Editing a minibinder against a bacterial TfoX C-terminal domain

The target was a bacterial TfoX C-terminal domain-containing protein.

Target sequence: MKQNRKLIELRNIGKKIAVRLNEVGIFSENELRVIGPAEAHRMIKKKYANEVLPVCYYLYSFEGALKDKHWNEIDENRKRELRNQIS

Starting minibinder: MPLSRAEIKRIIRRLREAVAEVEGYDLYSLSPAERRRYEKAESALVAAHSALRQALPEISDLGPDAFEDALREFERQ

The predicted pose of the binder on its target:
């Protein structure tokens, strides 16, 4: 059974990113996992429609958080899949 | 020989320039030409970030917001 960690306990997720997730109703690892990296990015972008969010800092960070992998170590094929999910 | 402080500061500037360029794209409405440009900009961001991880191994595992805080501290000395 997987433990449901707090967002700030996840790799890649610091205070600023955790606050942005909280603002769209995501407060835990399980909630982020259910929503998924692409939809979480879309929800935050919708709230900040006049701002562009760096894919590396949000989309890849969410993926890495769920996989316990640094965002800059995600392989290129997976990065492309994630980008396709949001475009 | 390890990179000098000045060399590291130049890479930090390149990272910030790459982030600014990436932020100029709307990922939800990219033309084919913009997609290619975006991918180049992201590649430059990744490369600059990777170079900083290599030059500053003590902060290499930090997530993006903590990494940025550490870079600001480095620039301060």
């Amino acid at each position: 059974m997987k433990q449901n960690r707090k967002l700030i306990e996840l790799r890649n997720i610091g205070k600023k990113i955790a606050v942005r997730l909280n603002e769209v109703g995501i407060f835990s690892e399980n909630e982020l996992r259910v929503i998924g990296p692409a939809e979480a990015h879309r929800m935050i972008k919708k709230k900040y429609a006049n701002e562009v969010l760096p894919v590396c800092y949000y989309l890849y960070s969410f993926e890495g958080a769920l996989k316990d992998k640094h965002w800059n170590e995600i392989d290129e094929n997976r990065k492309r899949e994630l980008r396709n999910q949001i475009s | 020989m390890p990179l000098s402080r000045a060399e590291i500061k130049r890479i930090i500037r390149r990272l910030r320039e790459a982030v600014a360029e990436v932020e100029g794209y709307d990922l939800y409405s990219l033309s084919p030409a913009e997609r290619r440009r975006y991918e180049k900009a992201e590649s430059a961001l990744v490369a600059a970030h990777s170079a900083l991880r290599q030059a500053l191994p003590e902060i290499s595992d930090l997530g993006p917001d903590a990494f940025e805080d550490a870079l600001r501290e480095f620039e301060r000395q």

Nothing here was measured: every structure and every effect on binding is a prediction.

The first candidate carried V46F, in the binder's second helix, and predicted binding gave it the advantage over the starting design. Valine had only grazed the target's W71, N72 and K79, whereas phenylalanine settled against Y60, W71 and N72. The larger ring probably filled space beside the target's aromatic side chains that valine could not reach. This candidate became the parent sequence.

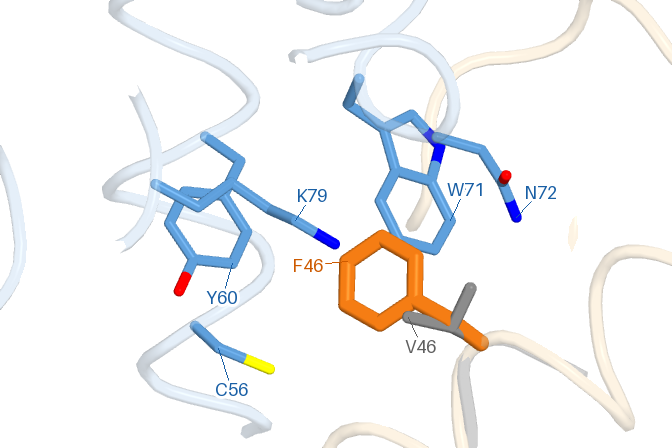
The binder's V46F edit near target residues C56, Y60, W71, N72 and K79, with the old side chain gray, the new one orange and the target's residues blue. In every panel, a dashed line is a polar contact in that particular model; some don't hold up in repeat predictions, and the text doesn't count them.

With D65N, in the third helix, the complex was predicted to form far less readily. Aspartate had rested against the target's G14, K16 and I17 and hydrogen-bonded to the backbone of K16 and I17. With asparagine, the binder could not be placed reliably. Backbone NH groups at the start of a helix suit a negative charge, which may explain why a neutral residue of similar shape was no substitute. D65 stayed.

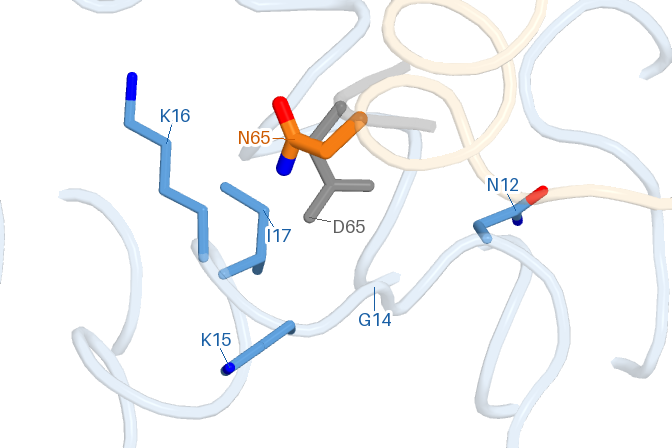
D65N beside the target's N12, G14, K15, K16 and I17.

Predicted binding with L15Y, in the first helix, held about level. Leucine had scarcely reached the target's Y57, while tyrosine hydrogen-bonded to it, and the binder's F46 gained contact with the target's K79. These additions brought no clear benefit, so the parent sequence was kept.

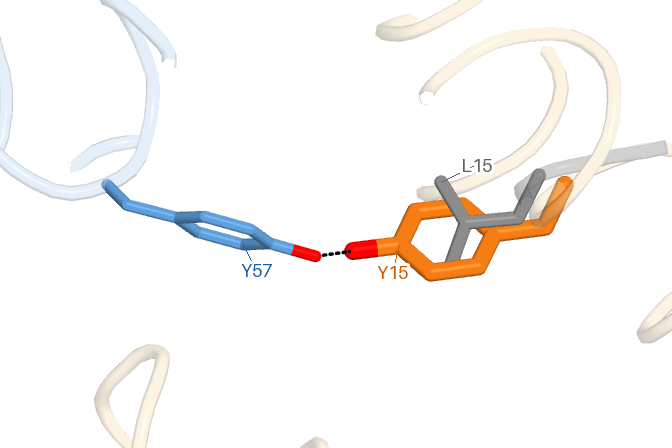
L15Y and the target's Y57.

Relative to the parent sequence, E23Q/E39Y was predicted to disfavor complex formation. In the first helix, glutamine lay against the target's P54 just as glutamate had. In the second, tyrosine traded a salt bridge with the target's R83 for a hydrogen bond and packing. The binder's Y28 also lost the target's H41, and its L45 lost the target's Y57. Giving up the charge pair was a plausible cost, but neither edit was tested alone, and both were dropped.

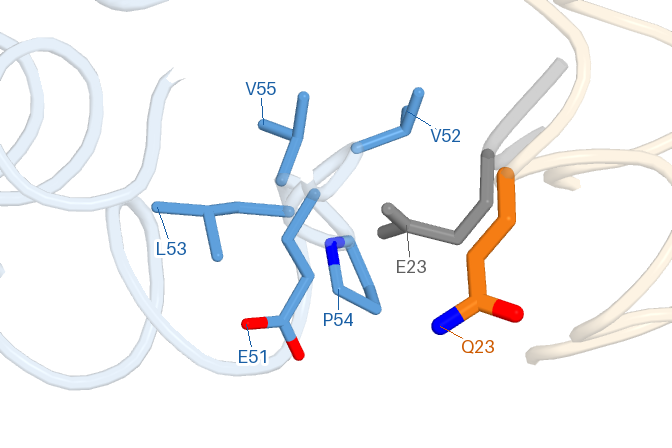
E23Q along the target's E51, V52, L53, P54 and V55.

P64L, in the third helix, gave the parent sequence a large predicted advantage. Proline had nestled among the target's I17, Y57, S61 and W71, and leucine kept only I17 and Y57. Elsewhere, the binder's S50, R53 and D61 lost contacts with the target's N72, H70 and R11, respectively. Proline's compact, rigid ring probably both fitted this spot and held the neighboring loop in shape, and it was retained.

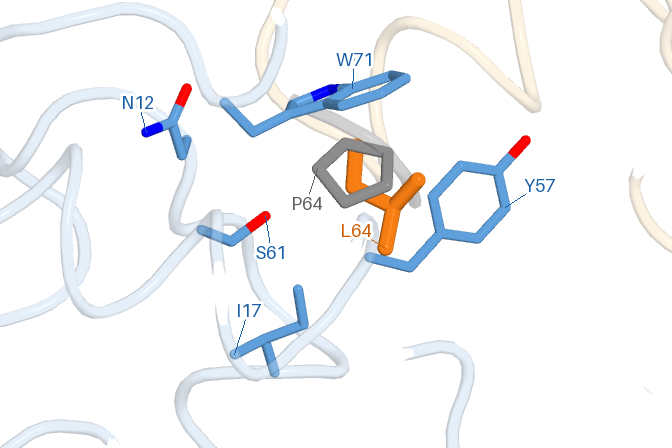
P64L among the target's N12, I17, Y57, S61 and W71.

When the binder took on E23S/Y28H, the complex was expected to form more readily. Serine touched the target's V52 where glutamate had touched P54. In the loop after the first helix, tyrosine had lain against the target's H41, R42, K45 and I86, with hydrogen bonds to H41 and the R42 backbone, while histidine merely brushed I86 and S87. The binder's L45 also lost the target's Y57. The contacts did not explain the gain, and this comparison could not divide the credit. Both edits entered the parent sequence.

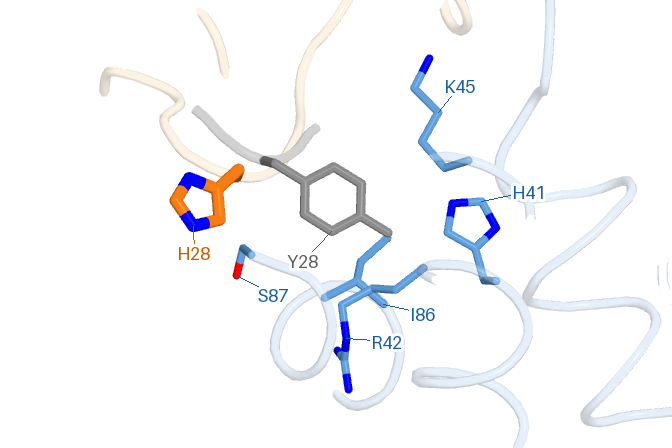
Y28H with the target's H41, R42, K45, I86 and S87.

Predicted binding with L27K, in that same loop, worsened sharply. Leucine had sat against the target's V55 and I86, and the lysine variant had no dependable bound arrangement. A charged side chain was probably a poor match for these greasy neighbors, especially with the target's positive R83 nearby. The edit was discarded.

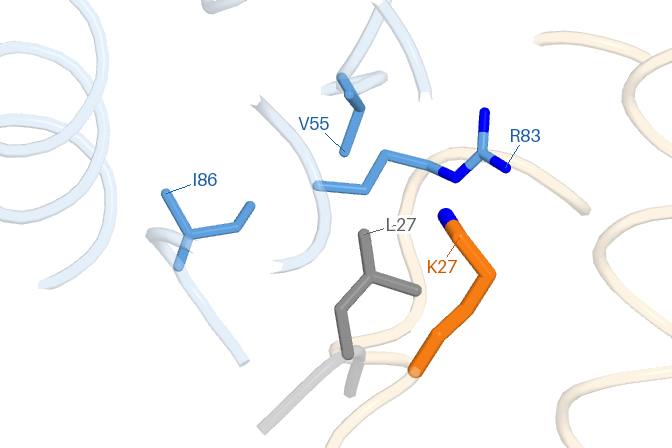
L27K laid onto the earlier design's pose, near the target's V55, R83 and I86.

Y38M, in the second helix, was predicted to disfavor the complex strongly. Tyrosine had leaned on the target's R83, and with methionine the binder's position became uncertain. An aromatic face can stack against arginine's flat, charged end, and a flexible methionine presumably could not supply the same support. The parent sequence kept Y38.

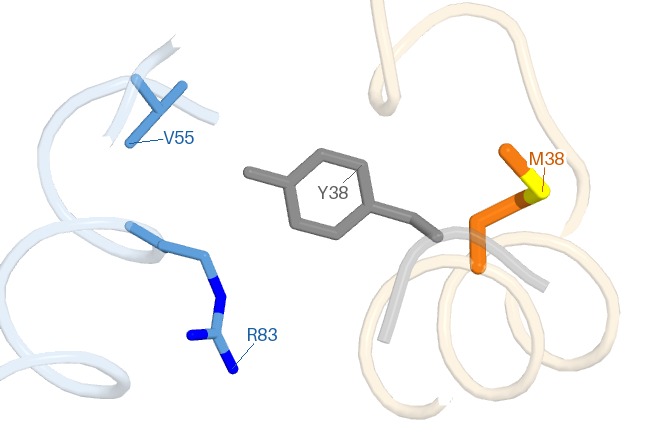
Y38M laid onto the earlier design's pose, beside the target's V55 and R83.

Against E42D, a turn further along that helix, the parent sequence came out far ahead in predicted binding. Aspartate preserved glutamate's hydrogen bond to the target's Y60 and salt bridge with R83, but no longer packed against Y60. The binder's V19, L45 and F46 lost contacts with the target's Y57, W71 and C56, respectively, while its R53, F67 and E68 gained others. The shorter side chain may have held its polar partners only by shifting the interface. Glutamate stayed.

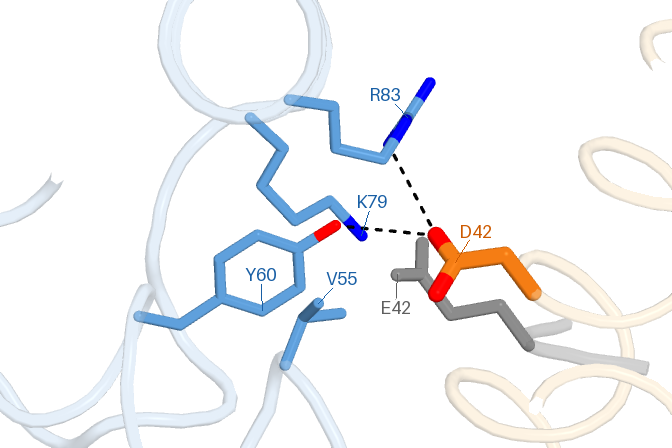
E42D among the target's V55, Y60, K79 and R83.

With R53K, near the end of the second helix, the modelled complex formed much less readily. Arginine had lain against the target's H70 and made a salt bridge with E73, whereas lysine only skimmed N72. The binder's F67 and E68 picked up the target's Y57, but its V19, L45 and S50 lost contacts. Positive charge alone was apparently not enough without arginine's reach and broad tip, so R53 was kept.

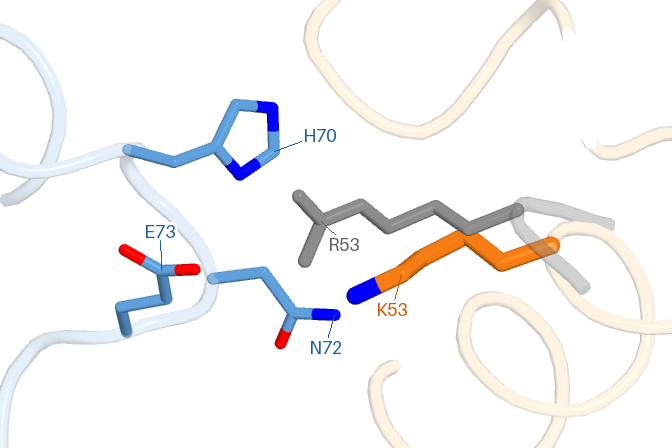
R53K near the target's H70, N72 and E73.

Computed binding with V19A, in the first helix, fell steeply. Valine had fitted against the target's P54 and Y57, and alanine made no lasting contact. Losses spread to the binder's L45, which left the target's W71, and to its S50 and D65, which lost hydrogen bonds to the target's N72 and G14 backbone. This small hydrophobic contact seemed to help seat the whole binder, and valine remained.

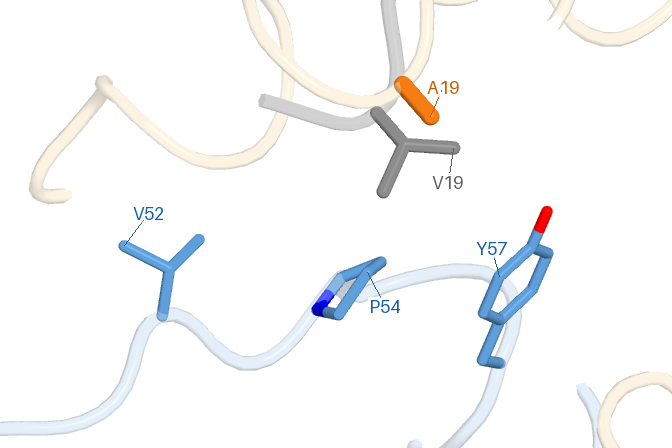
V19A facing the target's V52, P54 and Y57.

L15Y, tried again now that the parent sequence carried E23S/Y28H, was predicted to favor complex formation. Where leucine had hardly met the target's Y57, tyrosine both hydrogen-bonded to it and packed against it. The binder's E68 also gained contact with Y57, although its L45 and P64 lost the target's W71 and N12. The added packing may explain why an earlier tie became a gain: an edit's value can depend on the sequence around it. This candidate became the parent sequence.

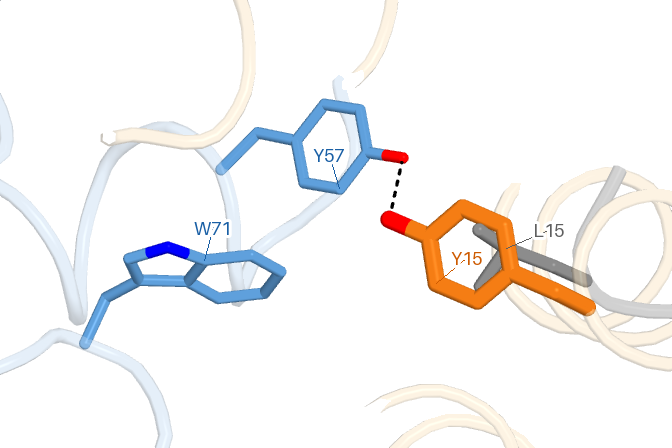
L15Y with the target's Y57 and W71.

For Y15H/S23V, both in the first helix, the predicted advantage went to the parent sequence. Histidine gave up tyrosine's hydrogen bond and packing, keeping only a faint contact with the target's Y57. Valine met the target's P54 where serine had met V52. The binder's F46 gained the target's K79, but its Y38, L45 and L62 lost contacts. Either edit could have been responsible, and neither was carried forward.

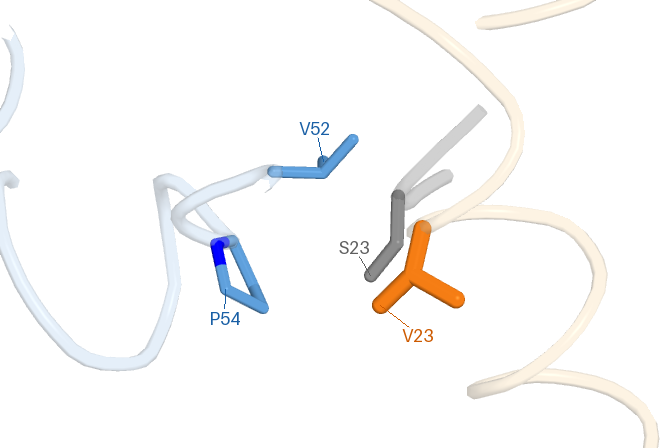
S23V beside the target's V52 and P54.

When the binder carried Y15N alone, the complex was expected to form less readily. Like histidine, asparagine hardly reached the target's Y57. Since leucine had also fallen short, the position seemed to reward tyrosine's combination of length, ring and hydroxyl rather than polarity or greasiness alone. Y15 stayed.

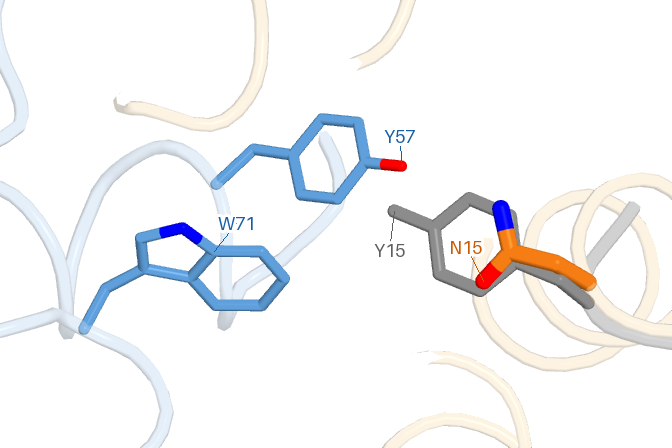
Y15N near the target's Y57 and W71.

Predicted binding with S23E, which restored the starting residue, worsened. Glutamate kept serine's contact with the target's V52 and added P54, and the binder's P64 gained the target's S61, so lost contacts did not explain the result. A long, charged side chain may have been awkward against this nonpolar patch. Serine was retained, and the reversal suggested that it had contributed to the earlier E23S/Y28H gain.

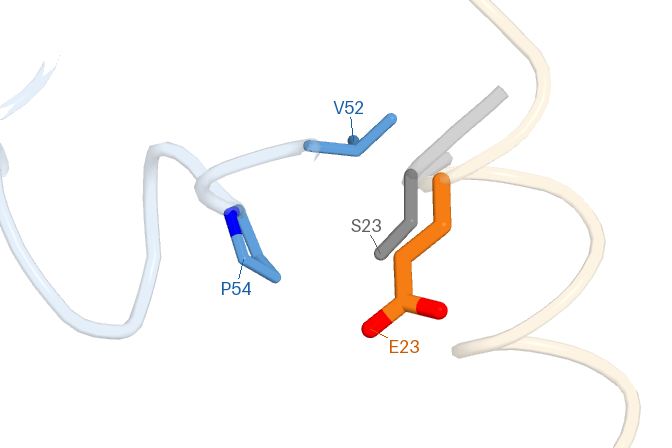
S23E against the target's V52 and P54.

Relative to the parent sequence, R53M was predicted to disfavor the complex heavily. Methionine could not replace arginine's salt bridge with the target's E73, and no trustworthy placement emerged to show whether the contact with H70 survived. Together with the lysine result, this suggested that the site needed both arginine's charge and its shape. The edit was dropped.

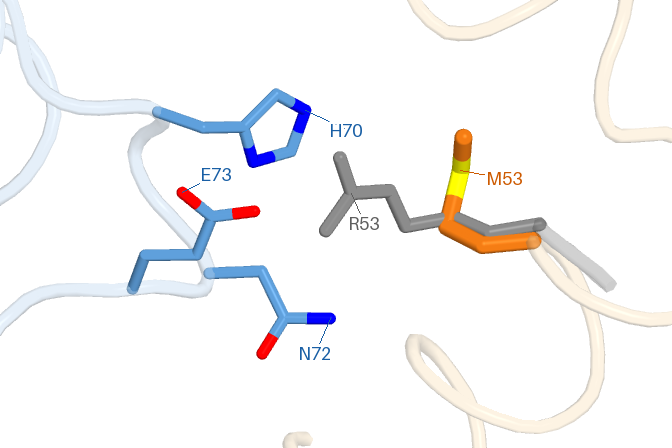
R53M laid onto the earlier design's pose, near the target's H70, N72 and E73.

The best design overall carried L15Y/E23S/Y28H/V46F. It was predicted to bind far better than the starting design, and its interface was modelled with confidence.

Final sequence: MPLSRAEIKRIIRRYREAVAEVSGYDLHSLSPAERRRYEKAESALFAAHSALRQALPEISDLGPDAFEDALREFERQ

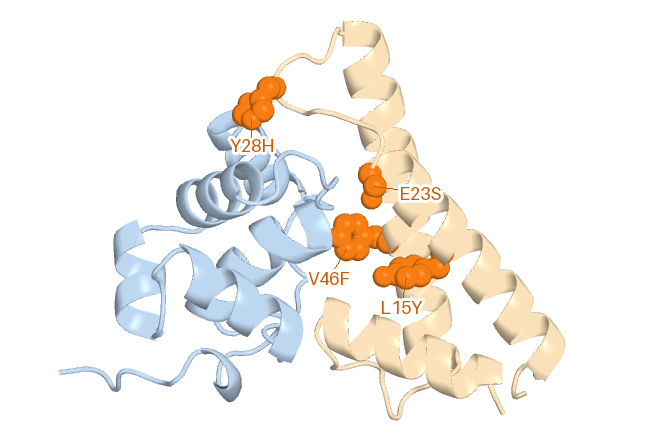
The whole final complex, with the target pale blue, the binder pale orange and the side chains that differ from the start shown as orange spheres.

For this target, the predictions favored a binder that covered its exposed aromatic residues. That meant phenylalanine at binder position 46 against the target's C56, Y60, W71 and N72, a compact proline at 64 against I17, Y57 and W71, and valine at 19 and tyrosine at 15 against Y57. Leucine at binder position 27 suited the target's V55, and a small serine did better than glutamate at 23, beside V52. Histidine at 28 hydrogen-bonded to the backbone of the target's I86 in the final model, though its own contribution was never isolated.

The favored polar contacts were specific. The target's R83 was best met by the binder's aromatic Y38 and its glutamates E42 and, less certainly, E39, with E42 also reaching the target's Y60 and K79. The binder's R53 suited the target's H70 and E73, and its D65 suited the backbone of G14, K16 and I17. The predictions argued against putting a charge at 27, removing one at 53 or 65, shrinking 15 or 19, or replacing the ring at 38 or 64. Even the conservative-looking D65N, E42D and R53K carried large predicted costs, so these positions appeared to need the right charge and the right shape together.